Designing a nanobody against an integron gene cassette protein

The target is a bacterial integron gene cassette protein.

Target sequence: MRNLYTKSLEADIRQACNAAGASEPERNRDGILETTLADGETTVVIVPDEALRLVFKQDGKVTGTAALTGHMASPVMIALLLENANI

Starting nanobody, numbered sequentially along the chain: QVQLAESGGGLVQPGGSLRLSCSASGGFRRFNTLGWYRQAPGKQRELVASIRNDRSGITNYADSVKGRFTISRDNVEKRVYLEMNNLKPEDTAVYYCNAQRLFIFYWGQGTQVTVSS

Predicted complex (target, then binder):
């Protein structure tokens, strides 16, 4: 299977995770990047679709979702969402 | 650690009524929009009703529920409600409480509503 992310998108995701203090993202069995937030309890599945979709999970249950379209899928916006997911 | 918890679902006959309730750990003040979504088997999750969590209090309803459902919030009890009247079989679904801040949609676990004769 080919990479589900463009090179620039993957770099932006990794930059955002680093900026937000999240773990280095790793691919799951479906080739989708996952990271763990700084709280150590929330995992985030980052899905490239029509929008960049973030699925927030705690204890295997979806607790939140977000979608970033177009220019909003920048490293700054991704990091902002990762930093503010557990307000 | 946003935790949303729904209650009030159940089995009801057509024409009946139910009131769903949702609470949030830490309350709802931090969110800008509150709402209810539903998902029937084999269908996508859809908006049922929303309410702005500001002075405007603007509400929105899906066309299929207008005039039958009412969303409200209670600042004293820190709850969001969905009053469902004149229930129909097509209202059968899992109902999810939703709260929104920035671009993040926060979800509860869902409560089942079944409308069957």

Every structure and binding outcome here is a computer prediction rather than a measurement.

1. The first variant makes two swaps in the binder's CDR3 loop: leucine 102 to methionine and phenylalanine 105 to isoleucine. Leu102 has no steady target contact, while Phe105 forms a backbone-to-backbone hydrogen bond with the target's Thr65. Predicted binding decreases sharply from the starting design, which remains the baseline. The variant cannot be placed on the target with confidence, so there are no contacts to explain the loss.

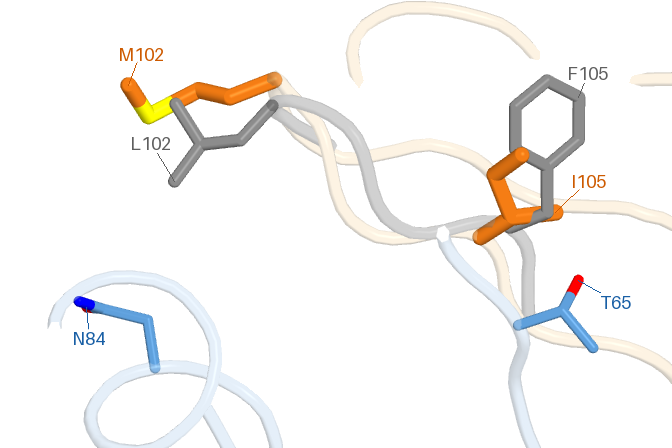
Leucine 102 to methionine and phenylalanine 105 to isoleucine, overlaid on the baseline pose, with old side chains gray, new ones orange, and target residues Thr65 and Asn84 blue. Here and below, any dashes link polar atoms that lie close in one sampled model; only those that persist from model to model count as bonds in the text.

2. Next comes phenylalanine 103 to leucine, also in CDR3. The Phe103 ring rests against a hydrophobic patch formed by the target's Leu68, Met72, Met77 and Leu81. The result is a tighter predicted binder, and it becomes the baseline. Leu103 only grazes target residues Thr65 through Leu68, Met77 and Leu81, while the binder's Gln1 gains contact with the target's Gln58. Lighter contact does not readily explain the gain, though a smaller side chain may let the loop settle more comfortably.

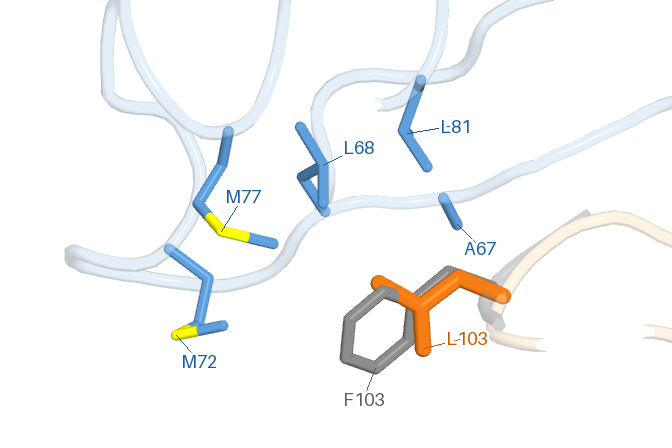
Phenylalanine 103 to leucine, with target residues Ala67, Leu68, Met72, Met77 and Leu81.

3. This variant changes arginine 30 to tyrosine in CDR1 and phenylalanine 105 to threonine. Arg30 lies against Ile87, the target's last residue, and Phe105 has its backbone bond to the target's Thr65. Modelled engagement is greatly reduced relative to the baseline, and neither swap is kept. No reliable pose emerges, and either change could be responsible.

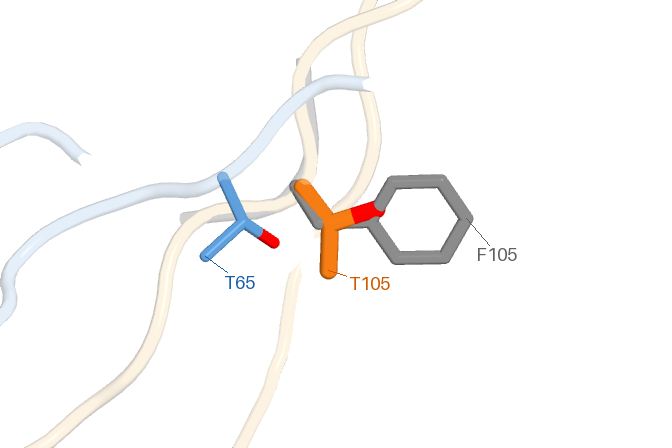
Phenylalanine 105 to threonine, beside the target's Thr65.

4. Here the swaps are leucine 103 back to phenylalanine and phenylalanine 105 to aspartate. Leu103 brushes the target's strand and helix, while Phe105 bonds to that strand at Thr65. Predicted affinity falls far below the baseline. Phe103 again presses on the target's Met72, Met77 and Leu81, and Asp105 keeps the backbone bond. Undoing the earlier gain probably accounts for some of the loss, but the aspartate may contribute.

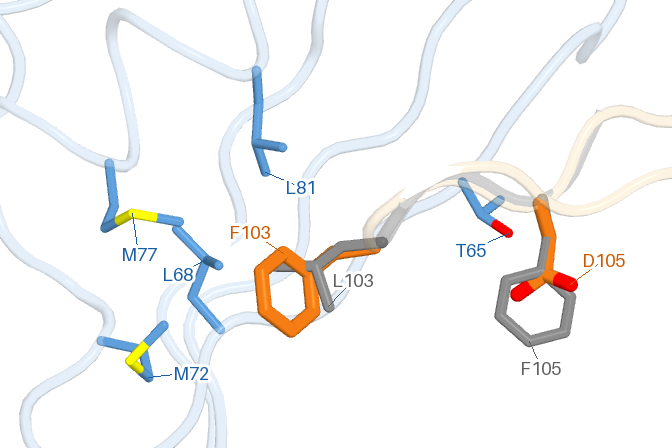
Leucine 103 to phenylalanine and phenylalanine 105 to aspartate, with target residues Thr65, Met72, Met77 and Leu81.

5. Now phenylalanine 105 to aspartate is paired with arginine 101 to lysine. In the baseline, Phe105 bonds to the target's Thr65 and Arg101 leans on its Ile87. The prediction is a worse binder, so the baseline stands. Lys101 still reaches Ile87 and Asp105 still makes the backbone bond, which leaves the decline unexplained by the contacts.

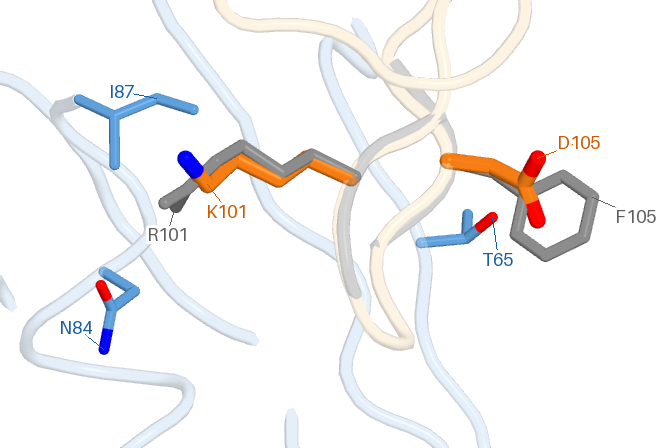
Phenylalanine 105 to aspartate and arginine 101 to lysine, with target residues Thr65, Asn84 and Ile87.

6. A single swap takes isoleucine 104 to valine. Ile104, in CDR3, nestles against Phe56 on a target strand and Leu81 and Ala85 on a target helix. Against the baseline, computed binding is far worse. Val104 keeps Phe56 but loses both helix contacts. Valine is only one carbon smaller, which suggests that isoleucine's full reach is needed to bridge this hydrophobic gap.

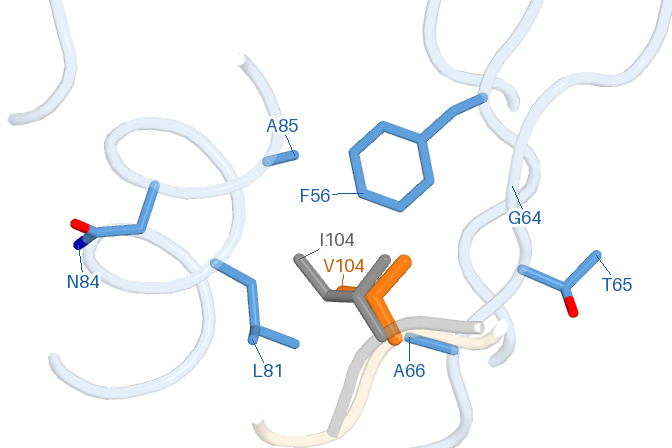
Isoleucine 104 to valine, with target residues including Phe56, Leu81 and Ala85.

7. This variant combines phenylalanine 31 to leucine in CDR1 with leucine 103 to tyrosine. Phe31 sits against the target's Ile87, and Leu103 skims the patch around its Leu68, Met77 and Leu81. Predicted binding shows a large decrease from the baseline, with no dependable pose. A bulky tyrosine may fit poorly where leucine already outdoes phenylalanine, but losing the ring at position 31 could matter as much.

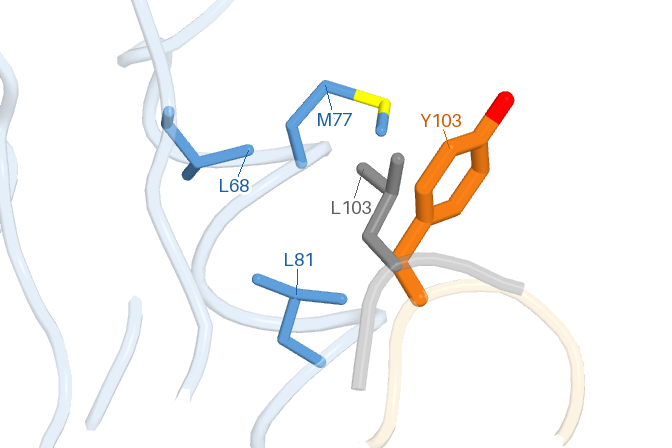
Leucine 103 to tyrosine, overlaid on the baseline pose, with target residues Leu68, Met77 and Leu81.

8. The next swap is tyrosine 106 to methionine, at the end of CDR3. Tyr106 lightly touches the target's Thr63, Gly64, Asn84, Ala85 and Ile87. The resulting nanobody is expected to bind much more loosely than the baseline, and its position on the target is uncertain. Since this is the only change, the tyrosine seems to matter despite its light contacts, perhaps because a flat, rigid ring fills the space better than a flexible chain.

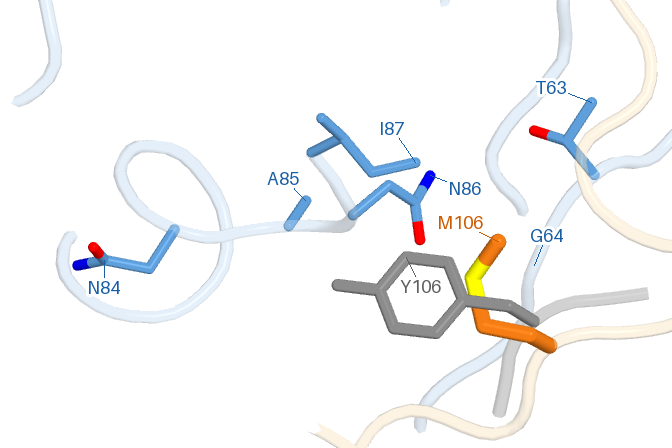
Tyrosine 106 to methionine, with target residues Thr63, Gly64 and Asn84 through Ile87.

9. Two neighbours change together: leucine 103 to alanine and isoleucine 104 to leucine. Leu103 has only glancing contacts, whereas Ile104 fits against the target's Phe56, Leu81 and Ala85. Modelled engagement is much reduced relative to the baseline, and no trustworthy pose is found. Alanine may be too small, or leucine may branch in the wrong place for the Ile104 site, but the two effects cannot be separated.

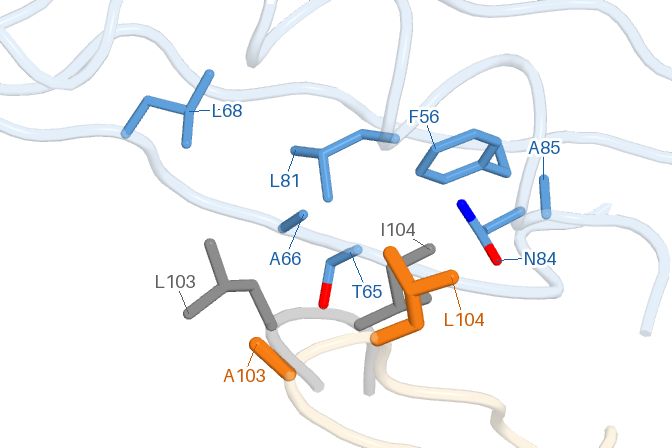
Leucine 103 to alanine and isoleucine 104 to leucine, overlaid on the baseline pose, with target residues Phe56, Leu68, Leu81 and Ala85.

10. This variant takes arginine 101 to proline and isoleucine 104 to phenylalanine. Arg101 contacts the target's Ile87, and Ile104 spans the gap between its Phe56 and its helix. Predicted affinity falls steeply from the baseline, and the binding arrangement is unresolved. Proline restricts the backbone and could distort CDR3, while phenylalanine could overfill the gap.

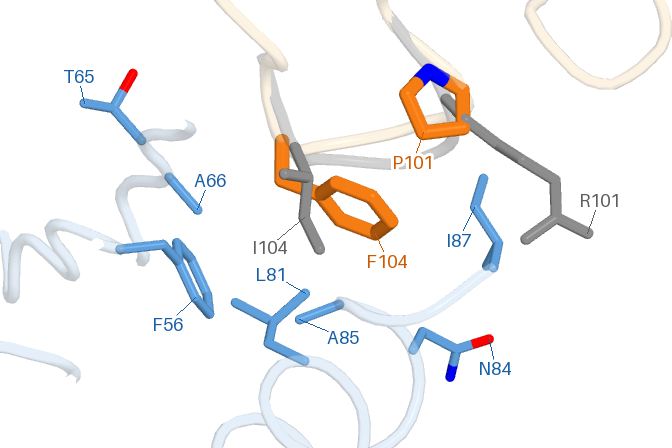
Arginine 101 to proline and isoleucine 104 to phenylalanine, overlaid on the baseline pose, with target residues Phe56, Leu81, Ala85 and Ile87.

11. Here phenylalanine 105 to aspartate comes with tyrosine 106 to tryptophan. Phe105 bonds to the target's Thr65, and Tyr106 grazes both that strand and the end of the helix. The prediction is a better binder, and both swaps enter the baseline. Trp106 sits firmly on the target's Thr63, Gly64 and Ala85, Asp105 retains the backbone bond, and the binder's Gln109 gains a hydrogen bond to the backbone of the target's Val62. Glycine has no side chain, leaving room for a broad ring to lie close. Tryptophan is the likelier source of the gain, since both earlier Asp105 variants lose ground, though it is not tested alone.

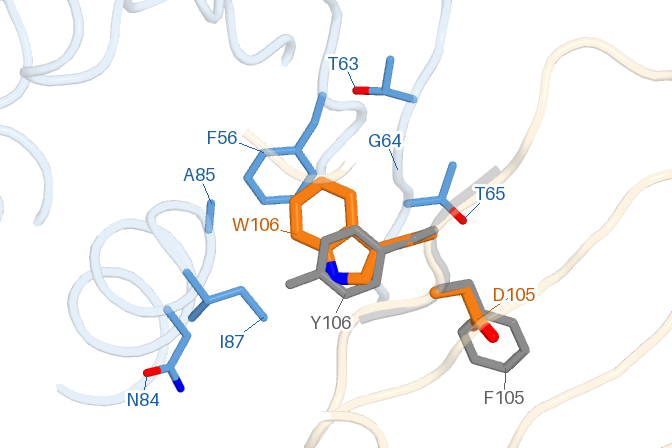
Phenylalanine 105 to aspartate and tyrosine 106 to tryptophan, with target residues Thr63, Gly64, Thr65 and Ala85.

12. The next pair is arginine 55 to glycine in CDR2 and leucine 102 to phenylalanine. Arg55 has no lasting target contact, and in this baseline Leu102 rests on the target's Asn84. Computed binding is better, and both swaps are carried forward. Phe102 covers Leu80, Leu81 and Asn84 on the target helix, while Gly55 makes no consistent contact. The ring's reach onto hydrophobic leucines is a plausible cause, although an indirect effect of the glycine cannot be excluded.

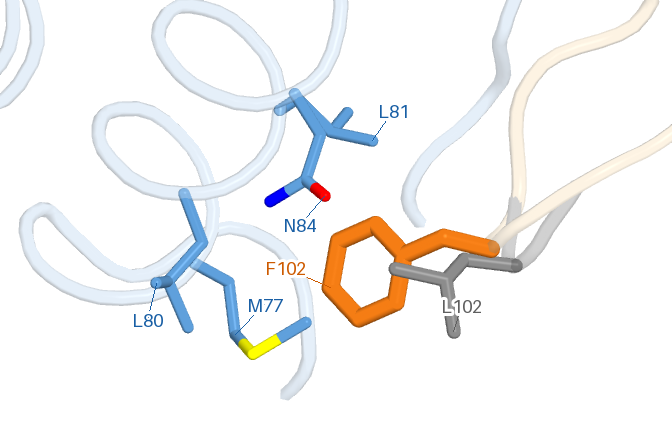
Leucine 102 to phenylalanine, with target residues Met77, Leu80, Leu81 and Asn84.

13. This variant changes arginine 52 to lysine in CDR2 and tryptophan 106 back to tyrosine. Arg52 has no stable target contact, while Trp106 lies on the target's Thr63, Gly64 and Ala85. Predicted binding decreases, and the baseline holds. Lys52 likewise finds no steady partner, and Tyr106 returns to its faint contacts, although the binder's Gln1 gains a hydrogen bond to the target's Gln58. This supports the idea that the larger ring is useful at position 106.

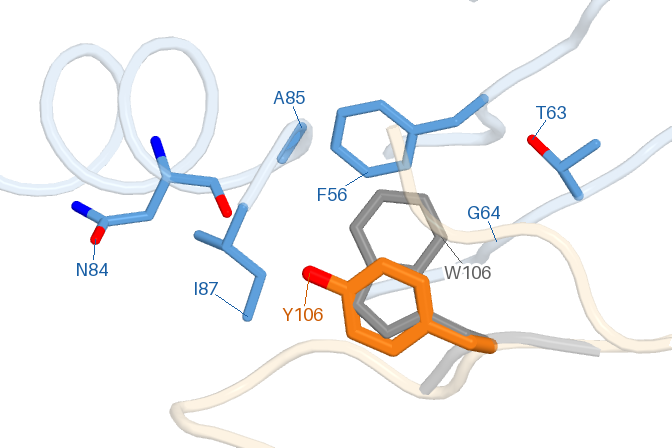
Tryptophan 106 to tyrosine, with target residues Thr63, Gly64, Asn84, Ala85 and Ile87.

14. A single swap turns isoleucine 104 to asparagine, at the position facing the target's Phe56, Leu81 and Ala85. The result is a far looser predicted binder than the baseline, without a convincing pose. Asparagine is close to isoleucine in size but polar, and these hydrophobic side chains probably offer its amide nothing to replace hydrogen bonds with water.

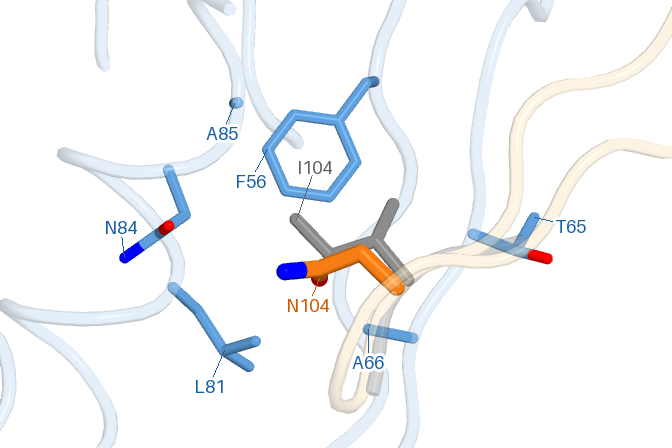
Isoleucine 104 to asparagine, overlaid on the baseline pose, with target residues Phe56, Leu81 and Ala85.

15. Here the swaps are aspartate 105 to glutamine and tryptophan 106 to histidine. Asp105 bonds to the target's Thr65, and Trp106 covers its Thr63, Gly64 and Ala85. Modelled engagement is sharply reduced relative to the baseline. Gln105 preserves the backbone bond, but His106 only brushes tryptophan's partners. Nearby, the binder's Phe102 loses the target's Asn84, while its Leu103 settles onto the target's Leu81. The smaller, more polar ring is the likely problem, though glutamine may share the blame.

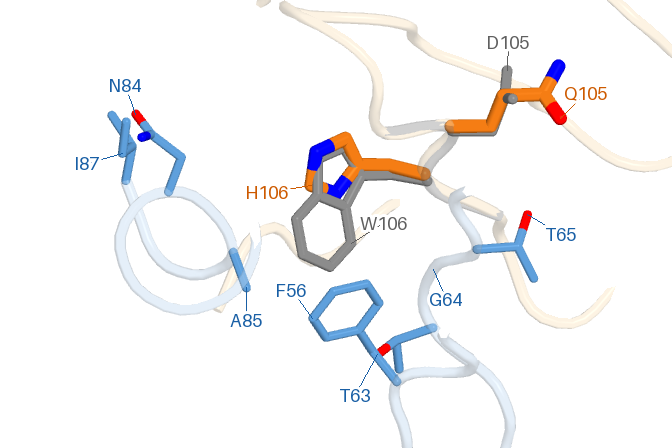
Aspartate 105 to glutamine and tryptophan 106 to histidine, with target residues Thr63, Gly64, Thr65 and Ala85.

16. This variant pairs phenylalanine 102 to valine with aspartate 105 to tyrosine. Phe102 lies across the target's Leu80, Leu81 and Asn84, and Asp105 bonds to its Thr65. Predicted affinity falls relative to the baseline. Val102 has no steady contact, while Tyr105 keeps the backbone bond. The binder's Leu103 closes onto the target's Leu81, and its Gln1 trades a hydrogen bond with the target's Glu41 for bonds with Asp39 and Gln58. Valine seems too short to reach the helix, although the tyrosine's share is unknown.

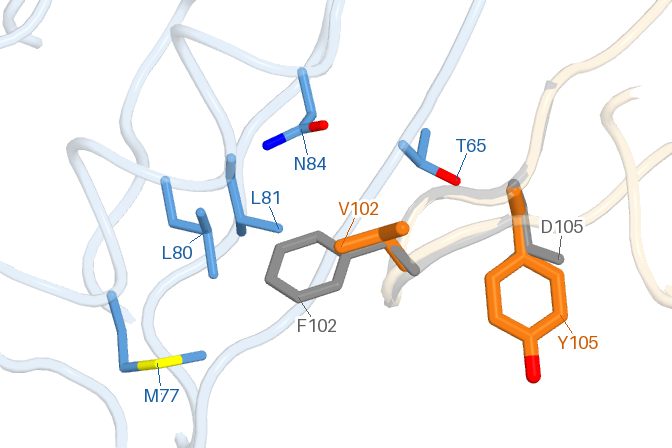
Phenylalanine 102 to valine and aspartate 105 to tyrosine, with target residues Thr65, Leu80, Leu81 and Asn84.

17. The swaps here are phenylalanine 31 to glutamate and isoleucine 104 to serine. Phe31 contacts the target's Ile87, and Ile104 its Phe56, Leu81 and Ala85. The prediction is a much worse binder than the baseline. Glu31 has no stable contact, and Ser104 rests only on the target's Ala66. Contacts made by the binder's Gln1 and Gln3 rearrange, and its Phe102 loses the target's Leu80. Both swaps put polar groups where hydrophobic ones met the target, so each may contribute.

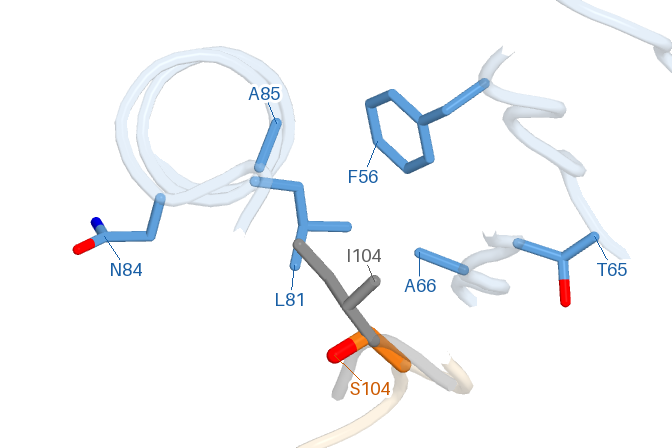
Isoleucine 104 to serine, with target residues Phe56, Ala66, Leu81 and Ala85.

The best design overall is variant 12, which has a confidently modelled interface and is predicted to bind far better than the start. It carries arginine 55 to glycine, leucine 102 to phenylalanine, phenylalanine 103 to leucine, phenylalanine 105 to aspartate and tyrosine 106 to tryptophan.

Final sequence: QVQLAESGGGLVQPGGSLRLSCSASGGFRRFNTLGWYRQAPGKQRELVASIRNDGSGITNYADSVKGRFTISRDNVEKRVYLEMNNLKPEDTAVYYCNAQRFLIDWWGQGTQVTVSS

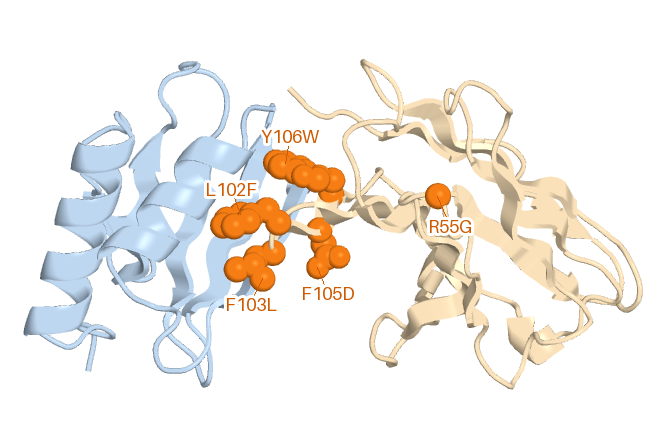
The whole final complex, with the target pale blue, the binder pale orange and side chains that differ from the start as orange spheres.

The predictions favor a binder that pairs its backbone with the target's strand and sets hydrophobic side chains against the neighbouring helix. Binder position 105 and framework residue Trp107 supply the backbone bonds, to the target's Thr65 and Thr63 respectively. Several side chains preserve the bond at 105, so aspartate is not shown to be special there. At the edge, the binder's Val2, Arg30, Phe31 and Arg101 gather around the target's Ile87, though none is tested alone.

Within CDR3, the favored side chains are isoleucine at 104 to bridge the target's Phe56, Leu81 and Ala85, tryptophan at 106 to cover its Thr63, Gly64 and Ala85, and phenylalanine at 102 to reach its Leu80, Leu81 and Asn84. Bigger is not always better, since leucine beats phenylalanine at 103. The predictions argue against aromatic rings at 103, smaller side chains at 102 or 106, and above all shortening Ile104 or making it polar.